# Side-chain edits to a minibinder against a DUF4440 domain protein

The surface covered by the binder spanned the helices, strands and loops of a DUF4440 domain-containing protein from Streptosporangiales, mixing hydrophobic patches with charged side chains. The binder was a helical protein of 87 residues. All structures and outcomes described here were computed, and none was checked by experiment.

Target sequence: MVRHHRVIERWLSGAADPGEFAVFADAHDPGFELCAPDGRVLGAQDVLAEVRAAHGRAPGLTIDVRDVRVVAEAAGLQVVTYEEWHDGTSGRRATAVLSRGRWLHLQETRLPGGP

Starting binder sequence: SGEEEYLIRKLKKAMKKAGLSKKTQKALLKDLKKIVKDFKKDPKITWNDTKASVKKAVKKHAGGNKKALKAALWYVHVRFLNVIFPQ

Folding the sequences together gives this model.
């Protein structure tokens, strides 16, 4: 969980070399889907393509993962909830399904906050 | 989308609190939406580039209004992260 977000943080901020993208990519089940707050559903290929193109686009980005809880677990599956905060300014509430440690499904909503 | 409408509503409330007229709020929002369209189309645009564009747009419509700048930066920051780190 925390290591995955440090990989993303390094990638988006530009601290990671291009070869490090494989670490992010390999963390996902081939059937991975992301359900966005706006109702879009993105498959693994779409998410990986968008994140690959975003290498170094956010210099200085920090990602803080808070309140991590395993809320259910069975048969090699874990359901995990957490908060993900960016630059201390905005955050998302997340529910994730991990299959044998790989990301299978992620649903995110916008946390309250802002100006 | 529902999230975008929520973000715009919060931005407008903050701009009103910053003392901007409705006319100025509309003009600034138009420029911020163009900034969002630009970084959606061009993956070479970084957050540093985008911050500079937001500062310029706020200066044009609201001068040195720090509250307006904070609100505009918050809105565009959320929109930028939604693009580079899809939800």
């Amino acid at each position: 969980m925390v290591r995955h977000h440090r990989v993303i943080e390094r990638w988006l901020s530009g601290a990671a070399d291009p070869g490090e993208f494989a670490v992010f990519a390999d963390a996902h089940d081939p059937g991975f889907e992301l359900c966005a707050p706006d109702g879009r559903v993105l498959g693994a290929q779409d998410v990986l393509a968008e994140v690959r193109a975003a290498h170094g686009r956010a210099p200085g980005l920090t990602i803080d993962v808070r309140d991590v809880r395993v809320v259910a677990e069975a048969a090699g599956l874990q359901v995990v909830t957490y908060e993900e905060w960016h630059d201390g300014t905005s955050g998302r509430r997340a529910t994730a399904v991990l299959s044998r440690g790989r990301w299978l499904h992620l649903q995110e909503t916008r946390l309250p906050g802002g100006p | 989308s529902g999230e975008e409408e929520y973000l715009i509503r919060k931005l407008k409330k903050a701009m009103k609190k910053a003392g901007l007229s409705k006319k100025t709020q509309k003009a600034l929002l138009k420029d911020l939406k163009k900034i969002v369209k630009d970084f959606k189309k061009d993956p070479k645009i970084t957050w540093n580039d985008t911050k500079a564009s937001v500062k310029k747009a706020v200066k044009k419509h609201a001068g040195g209004n720090k509250k307006a700048l904070k609100a505009a930066l918050w809105y565009v920051h959320v929109r930028f992260l939604n693009v580079i780190f899809p939800q």

Initially, the binder's fourth helix and C-terminal tail lay against target residues including Leu12, His86 and Arg92. The loop after its second helix offered backbone hydrogen bonds to target Arg57, and its first helix reached target Arg110 and Pro115. Each variant was built on the running best, beginning with this design.

## V78A + F85M

V78A + F85M was predicted to bind more weakly than the running best and was dropped. In the binder's tail, Phe85 had packed against target Ile8, Leu12, Ile63 and Glu84; the slimmer methionine kept Leu12, Ile63 and the backbone hydrogen bond to target Arg92. On the fourth helix, Ala78 lost valine's faint contact with target Arg110. Either loss could have contributed.

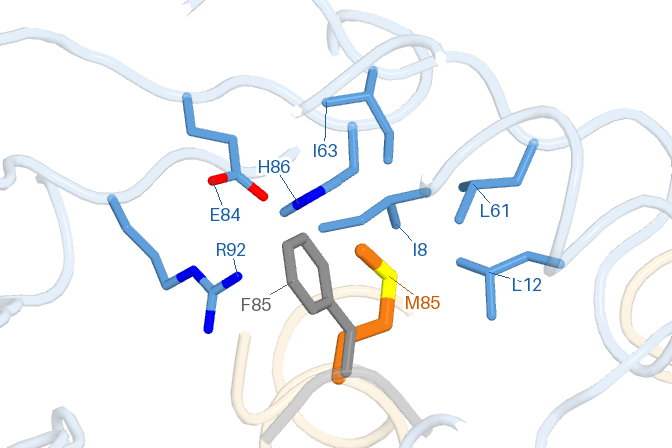
F85M is shown among target Ile8, Leu12, Ile63 and Glu84, with the old side chain gray, the new one orange and target residues blue. Throughout, dashed lines are the polar contacts of just the one model drawn; the text counts only contacts that most of the models share.

## N82D

For N82D, the computed outcome was positive for binding. Asn82, on the binder's fourth helix, had hydrogen-bonded to target Arg110, whereas aspartate formed salt bridges with both Arg110 and Arg92. The edit added negative charge with almost no change in shape, which probably suited these arginines. This variant became the running best.

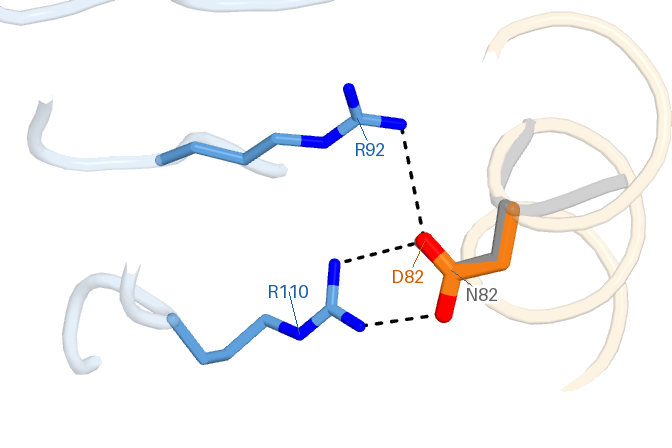
N82D is shown with target Arg92 and Arg110.

## W74I + L81Q

With W74I + L81Q, the binder was predicted to rank far below the running best, and both fourth-helix edits were discarded. Binder Trp74 had lain against the target's terminal Gly113, Gly114 and Pro115, but isoleucine met only target Thr89. Binder Gln81 preserved leucine's packing on target His86 and added a hydrogen bond to it. Losing the broad tryptophan ring was a plausible cost, although it was not isolated.

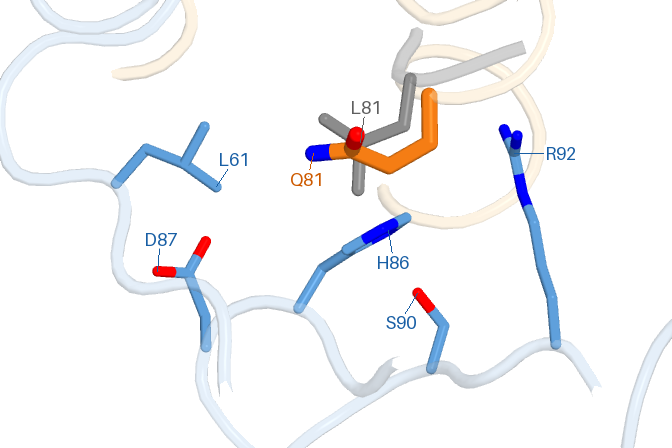
L81Q is shown near target Leu61, His86 and Arg92.

## W47H + A71I

As for W47H + A71I, the binder ended up with much worse predicted binding, and neither edit was kept. On its third helix, His47 retained the backbone hydrogen bond to target Arg57 and added contact with Ala58. On its fourth, Ile71 met target Pro115 as alanine had. The damage may have been indirect: binder Ala14 left Pro115, and binder His77 lost its packing on target His86 and its hydrogen bond to Asp87.

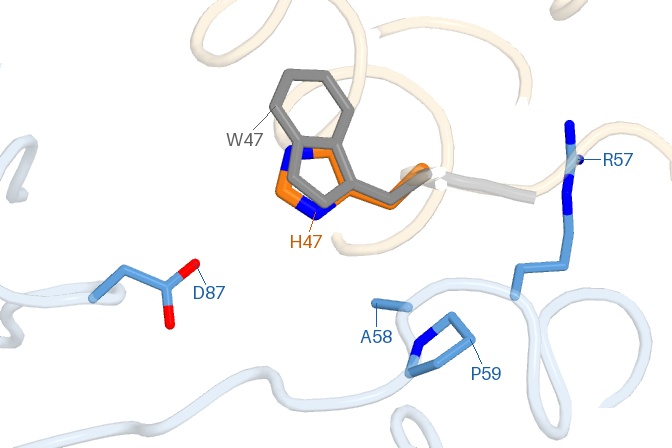
W47H is shown beside target Arg57, Ala58 and Pro59.

## L81P + Q87A

L81P + Q87A gave far weaker predicted binding than the running best and was rejected. The binder's terminal Gln87 had hydrogen-bonded to target His4 and His28 and packed against Phe24 and Leu106. Alanine bonded to those histidines through backbone and lay against target Phe32 and Trp103 instead. Binder Pro81 still touched target His86, but proline lacks a backbone amide hydrogen and may have strained the helix.

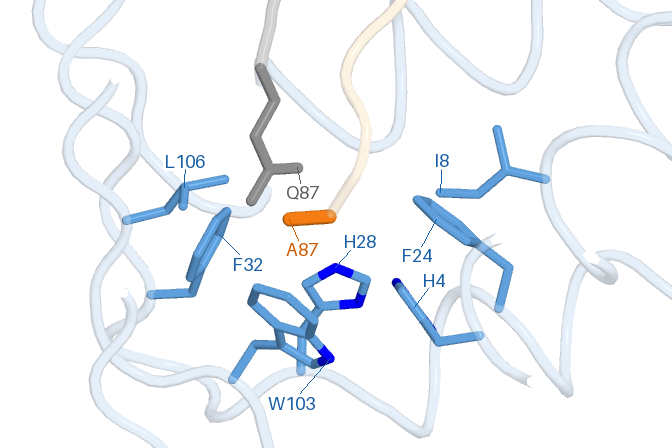
Q87A is shown with target His4, His28, Phe32 and Trp103, with the old binder laid onto the new pose.

## H77K + F85N

The computed effect of H77K + F85N on binding was favorable, and the pair entered the running best. On the binder's fourth helix, Lys77 exchanged histidine's hydrogen bonds to target Asp87, Thr89 and Ser90 for a salt bridge with Asp87. Binder Asn85 gave up packing on target Ile8 and Ile63, retained Leu12 and hydrogen-bonded to Glu84 and His86. A short amide may have satisfied the polar side of this pocket as phenylalanine and methionine could not, but the credit could not be divided between the edits.

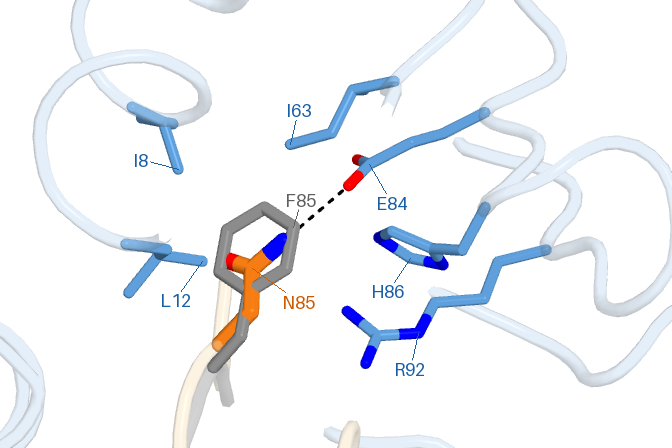
F85N is shown among target Leu12, Glu84, His86 and Arg92.

## P43D + F80Y

With P43D + F80Y, predicted binding fell below that of the running best, which stayed unchanged. In the binder's loop, Asp43 kept the backbone hydrogen bond to target Arg57 and added contact with Ala53. On the fourth helix, Tyr80 still packed against Arg57 and gained a hydrogen bond to its backbone. These gains did not explain the decline; removing proline may have loosened the loop.

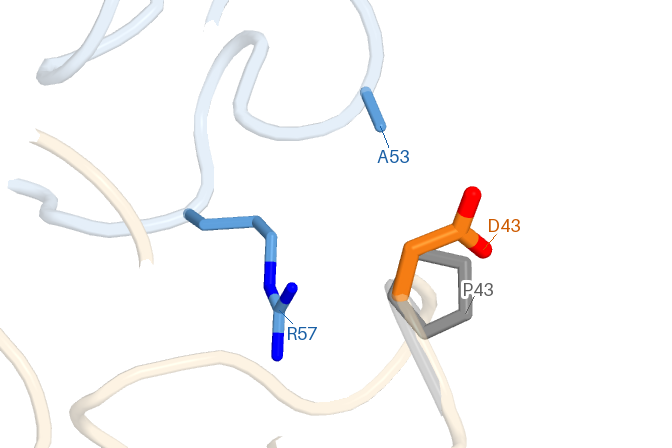
P43D is shown with target Ala53 and Arg57.

## G64N + V78E

G64N + V78E left the binder binding worse in the model and was not retained. Binder loop position 64 had no stable target contact before or after. Binder Glu78 gained a hydrogen bond to target Ser90 and a salt bridge with Arg110, both only grazed by valine. However, binder Asp82 lost its salt bridge with target Arg92 and sat near the like-charged target Asp38, suggesting that the added acid disturbed an existing charge network.

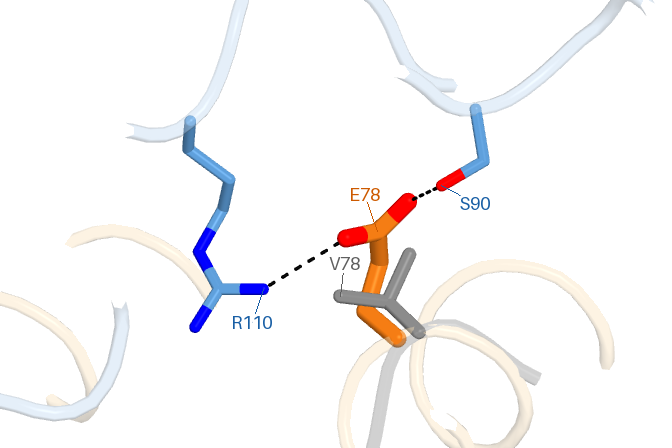
V78E is shown with target Ser90 and Arg110.

## E3D + H61N

E3D + H61N was predicted to bind more strongly than the running best and replaced it. On the binder's first helix, Asp3 preserved glutamate's salt bridge with target Arg110 and its packing on Pro37, Asp38 and Arg110. Position 61, on the third helix, had no lasting target contact in either form. Binder Leu7 newly packed against Arg110, perhaps because the shorter acid drew the helix closer, but the nearly unchanged contacts left the cause uncertain.

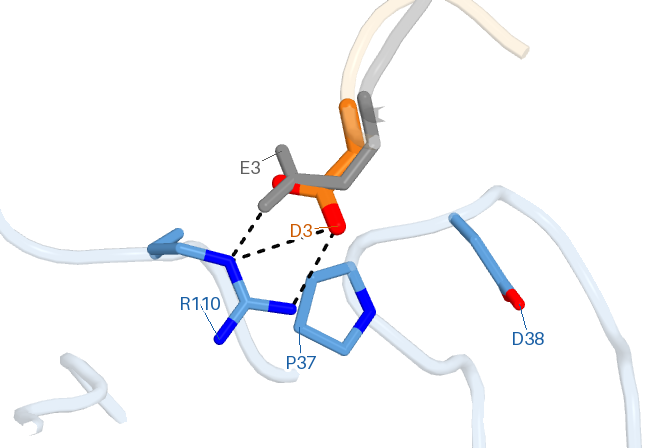
E3D is shown beside target Pro37, Asp38 and Arg110.

## K10N + P86R

For K10N + P86R, the computed outcome was strongly negative, and the pair was dropped. On the binder's first helix, the shorter Asn10 lost lysine's hydrogen bond to the backbone of target Gly113. In the tail, Pro86 had rested on target Val47, Glu50 and Val51; arginine formed a salt bridge with Glu50 but approached the positive target Arg40. Binder Gln87 also lost target Phe24 and its hydrogen bond to His28, consistent with a displaced tail.

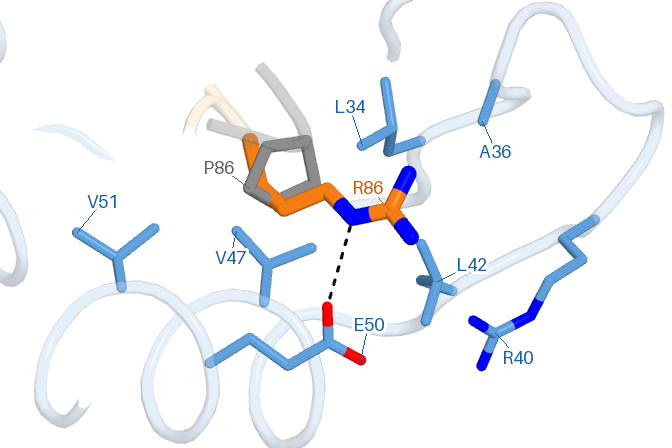
P86R is shown among target Leu34, Arg40, Glu50 and Val51.

## D3Y

With D3Y, the binder was expected to rank below the running best, so Asp3 stayed. Tyrosine maintained the packing on target Pro37, Asp38 and Arg110, but a neutral hydrogen bond replaced the salt bridge to Arg110, and binder Leu7 lost contact with that arginine. This single edit suggested that a small acid suited the site better than a bulky ring.

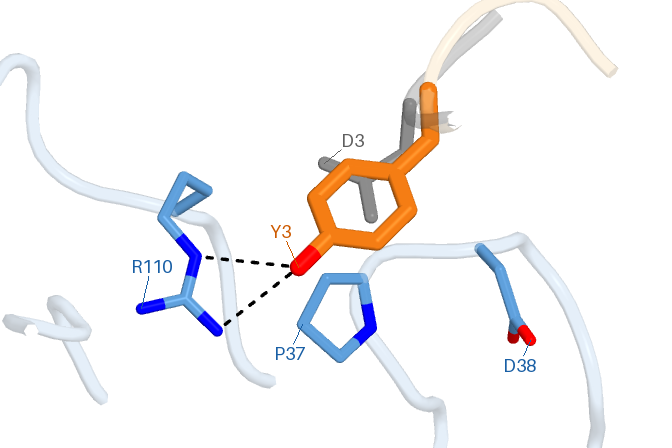
D3Y is shown with target Pro37, Asp38 and Arg110.

## D82Q + P86Y

As for D82Q + P86Y, modelled binding ended up far worse, and both edits were rejected. Binder Gln82 merely packed against target Arg110, without aspartate's salt bridges to Arg92 and Arg110. Binder Tyr86 hydrogen-bonded to target Arg40 and met Leu34 and Leu42, but lost Val47 and Val51. The missing charge was a likely cost, given N82D, though the bulkier tail may have added to it.

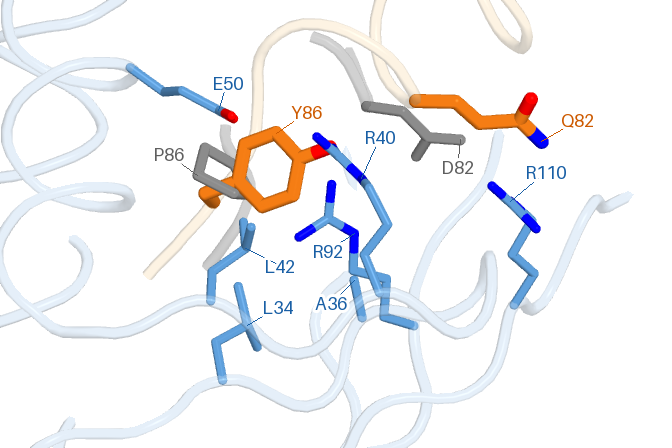
P86Y and D82Q are shown with target Leu34, Arg40, Leu42, Arg92 and Arg110.

## W74Y + D82Y

W74Y + D82Y was far weaker than the running best in the prediction and was discarded. The edits removed the binder tryptophan that covered target Gly113 to Pro115 and the binder aspartate that paired with target Arg92 and Arg110. The variant could not be placed reliably on the target, so the new tyrosines' contacts could not be interpreted.

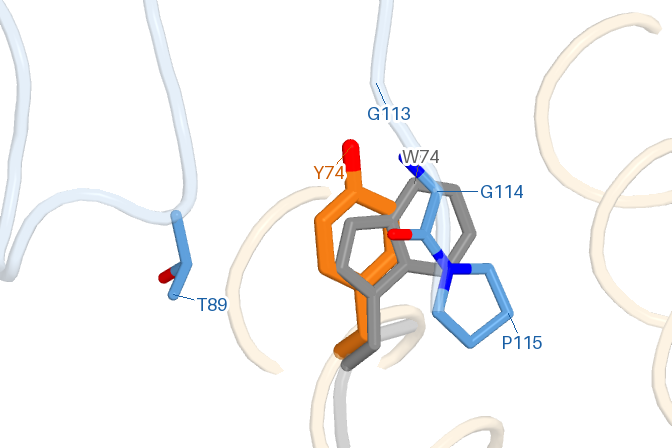
W74Y is shown near target Thr89, Gly113, Gly114 and Pro115, with the variant laid onto the earlier design's pose.

## D3E + V78E

The computed effect of D3E + V78E on binding was sharply unfavorable, and the running best stood. Binder Glu3 kept the salt bridge with target Arg110 but no longer packed against it or Pro37. Binder Glu78 again bonded to target Ser90 and Arg110, while the tail lost packing on target Val47 and Phe24. With binder Asp82 also present, the acids may have competed for Arg110.

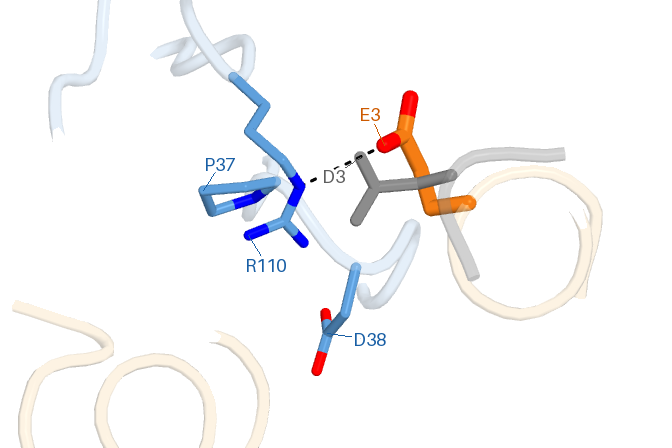
D3E is shown beside target Pro37, Asp38 and Arg110.

## P43A + Q87R

With P43A + Q87R, the binder fell far below the running best in predicted binding, and neither edit was adopted. Binder Ala43 retained the backbone hydrogen bond to target Arg57. Binder Arg87 formed a salt bridge with target Glu108, but lost glutamine's contacts with His4, Ile8, Phe24 and Leu34 and approached the positive Arg92. This pocket appeared poorly suited to a long cation, although the loss of proline may also have mattered.

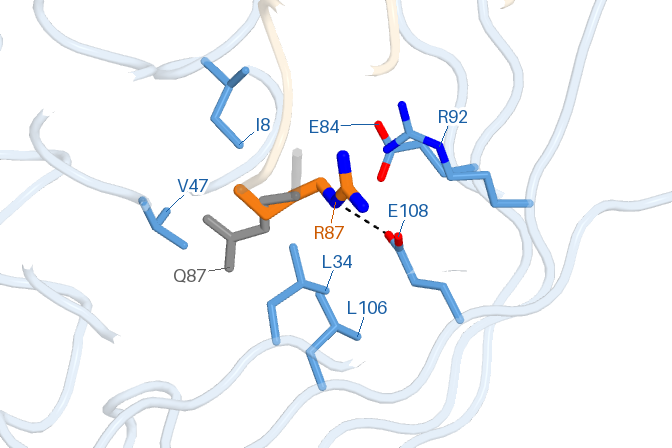
Q87R is shown among target Glu84, Arg92, Leu106 and Glu108.

## I45L

I45L left the binder binding about as well as before in the model, and Ile45 was retained. This loop residue hydrogen-bonded to target Arg57 through its backbone in both designs, which probably explained why a similar hydrophobic side chain was tolerated.

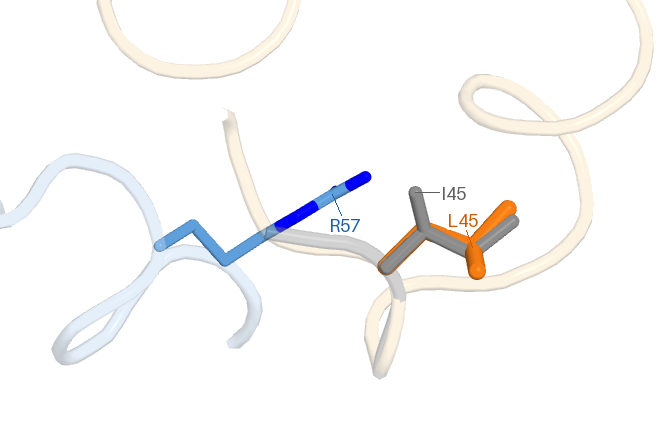
I45L is shown with target Arg57.

## L7E + N85Q

L7E + N85Q was predicted to bind much more weakly than the running best and was set aside. On the binder's first helix, Glu7 replaced leucine's packing on target Arg110 with a salt bridge. Binder Gln85 retained the hydrogen bonds to target Glu84 and His86, but its extra length may have shifted neighboring residues: binder Leu81 lost target Leu61, and binder Pro86 lost target Val47. Crowding of acids around Arg110 was another possible cause.

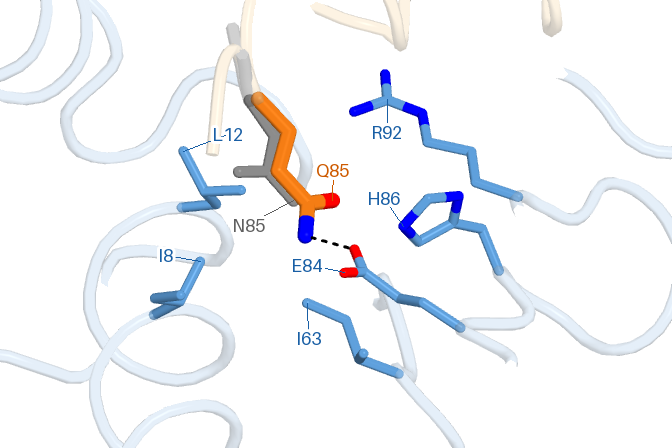
N85Q is shown among target Leu12, Glu84, His86 and Arg92.

## W74F + V78E

For W74F + V78E, the computed outcome was negative, and the pair was not kept. Binder Phe74 still covered target Gly113 to Pro115 and also touched Ser90, but binder Ala14 and Ala71 lost Pro115. Binder Glu78 again bonded to target Ser90 and Arg110, with binder Asp82 near the like-charged target Asp38. The smaller ring, the added acid or both could have been responsible.

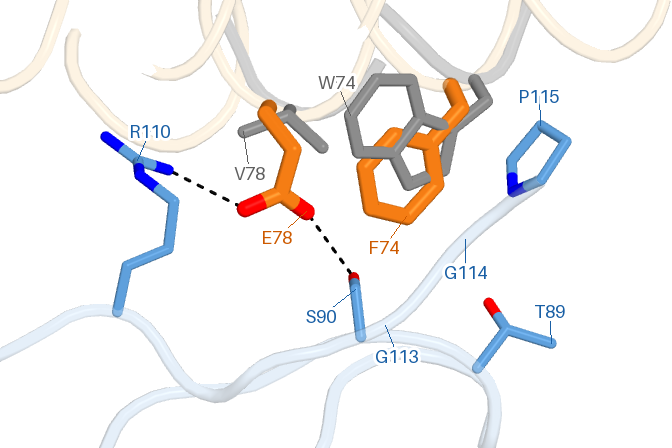
W74F and V78E are shown with target Ser90, Arg110, Gly113, Gly114 and Pro115.

## The resulting design

The best design overall carried E3D + H61N + H77K + N82D + F85N. It was predicted to bind far better than the starting binder, and its interface was modelled with confidence.

Final binder sequence: SGDEEYLIRKLKKAMKKAGLSKKTQKALLKDLKKIVKDFKKDPKITWNDTKASVKKAVKKNAGGNKKALKAALWYVKVRFLDVINPQ

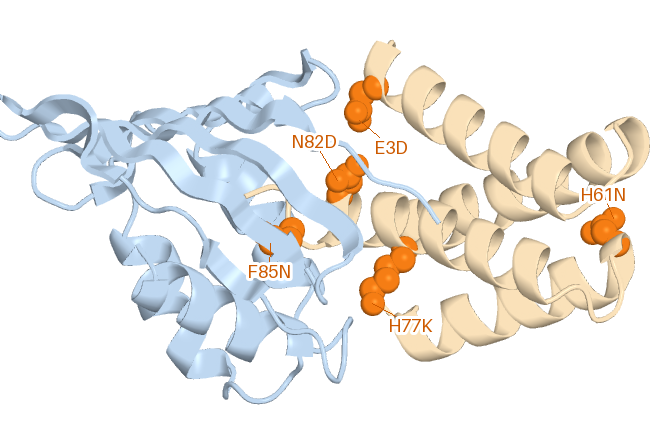
The whole final complex is shown with the target pale blue, the binder pale orange and the side chains that differ from the start as orange spheres.

## What the predictions favor on this target

The predictions favored short acids at binder positions 82 and 3, the former pairing with target Arg92 and Arg110 and the latter with Arg110. The evidence was most direct here, because each position was edited alone. Lysine at binder position 77, facing target Asp87, and asparagine at 85, bonding to target Glu84 and His86, were favored as a pair.

The remaining preferences came mainly from paired edits and were less certain. They pointed to a broad aromatic ring at binder position 74, with tryptophan covering target Gly113 to Pro115, a compact proline at 86 against target Val47 and Val51, and a neutral glutamine at 87 reaching target His4 and His28. Target Arg57 was held largely by the binder's backbone, in a loop that tolerated leucine at 45 but fared best with Pro43 intact.

The predictions argued against further acids near target Arg110, at binder positions 7 or 78, against longer side chains at 85 to 87, and against proline at 81. New salt bridges and hydrogen bonds often accompanied weaker predicted binding, so they were best judged alongside the packing and charge pairs they displaced.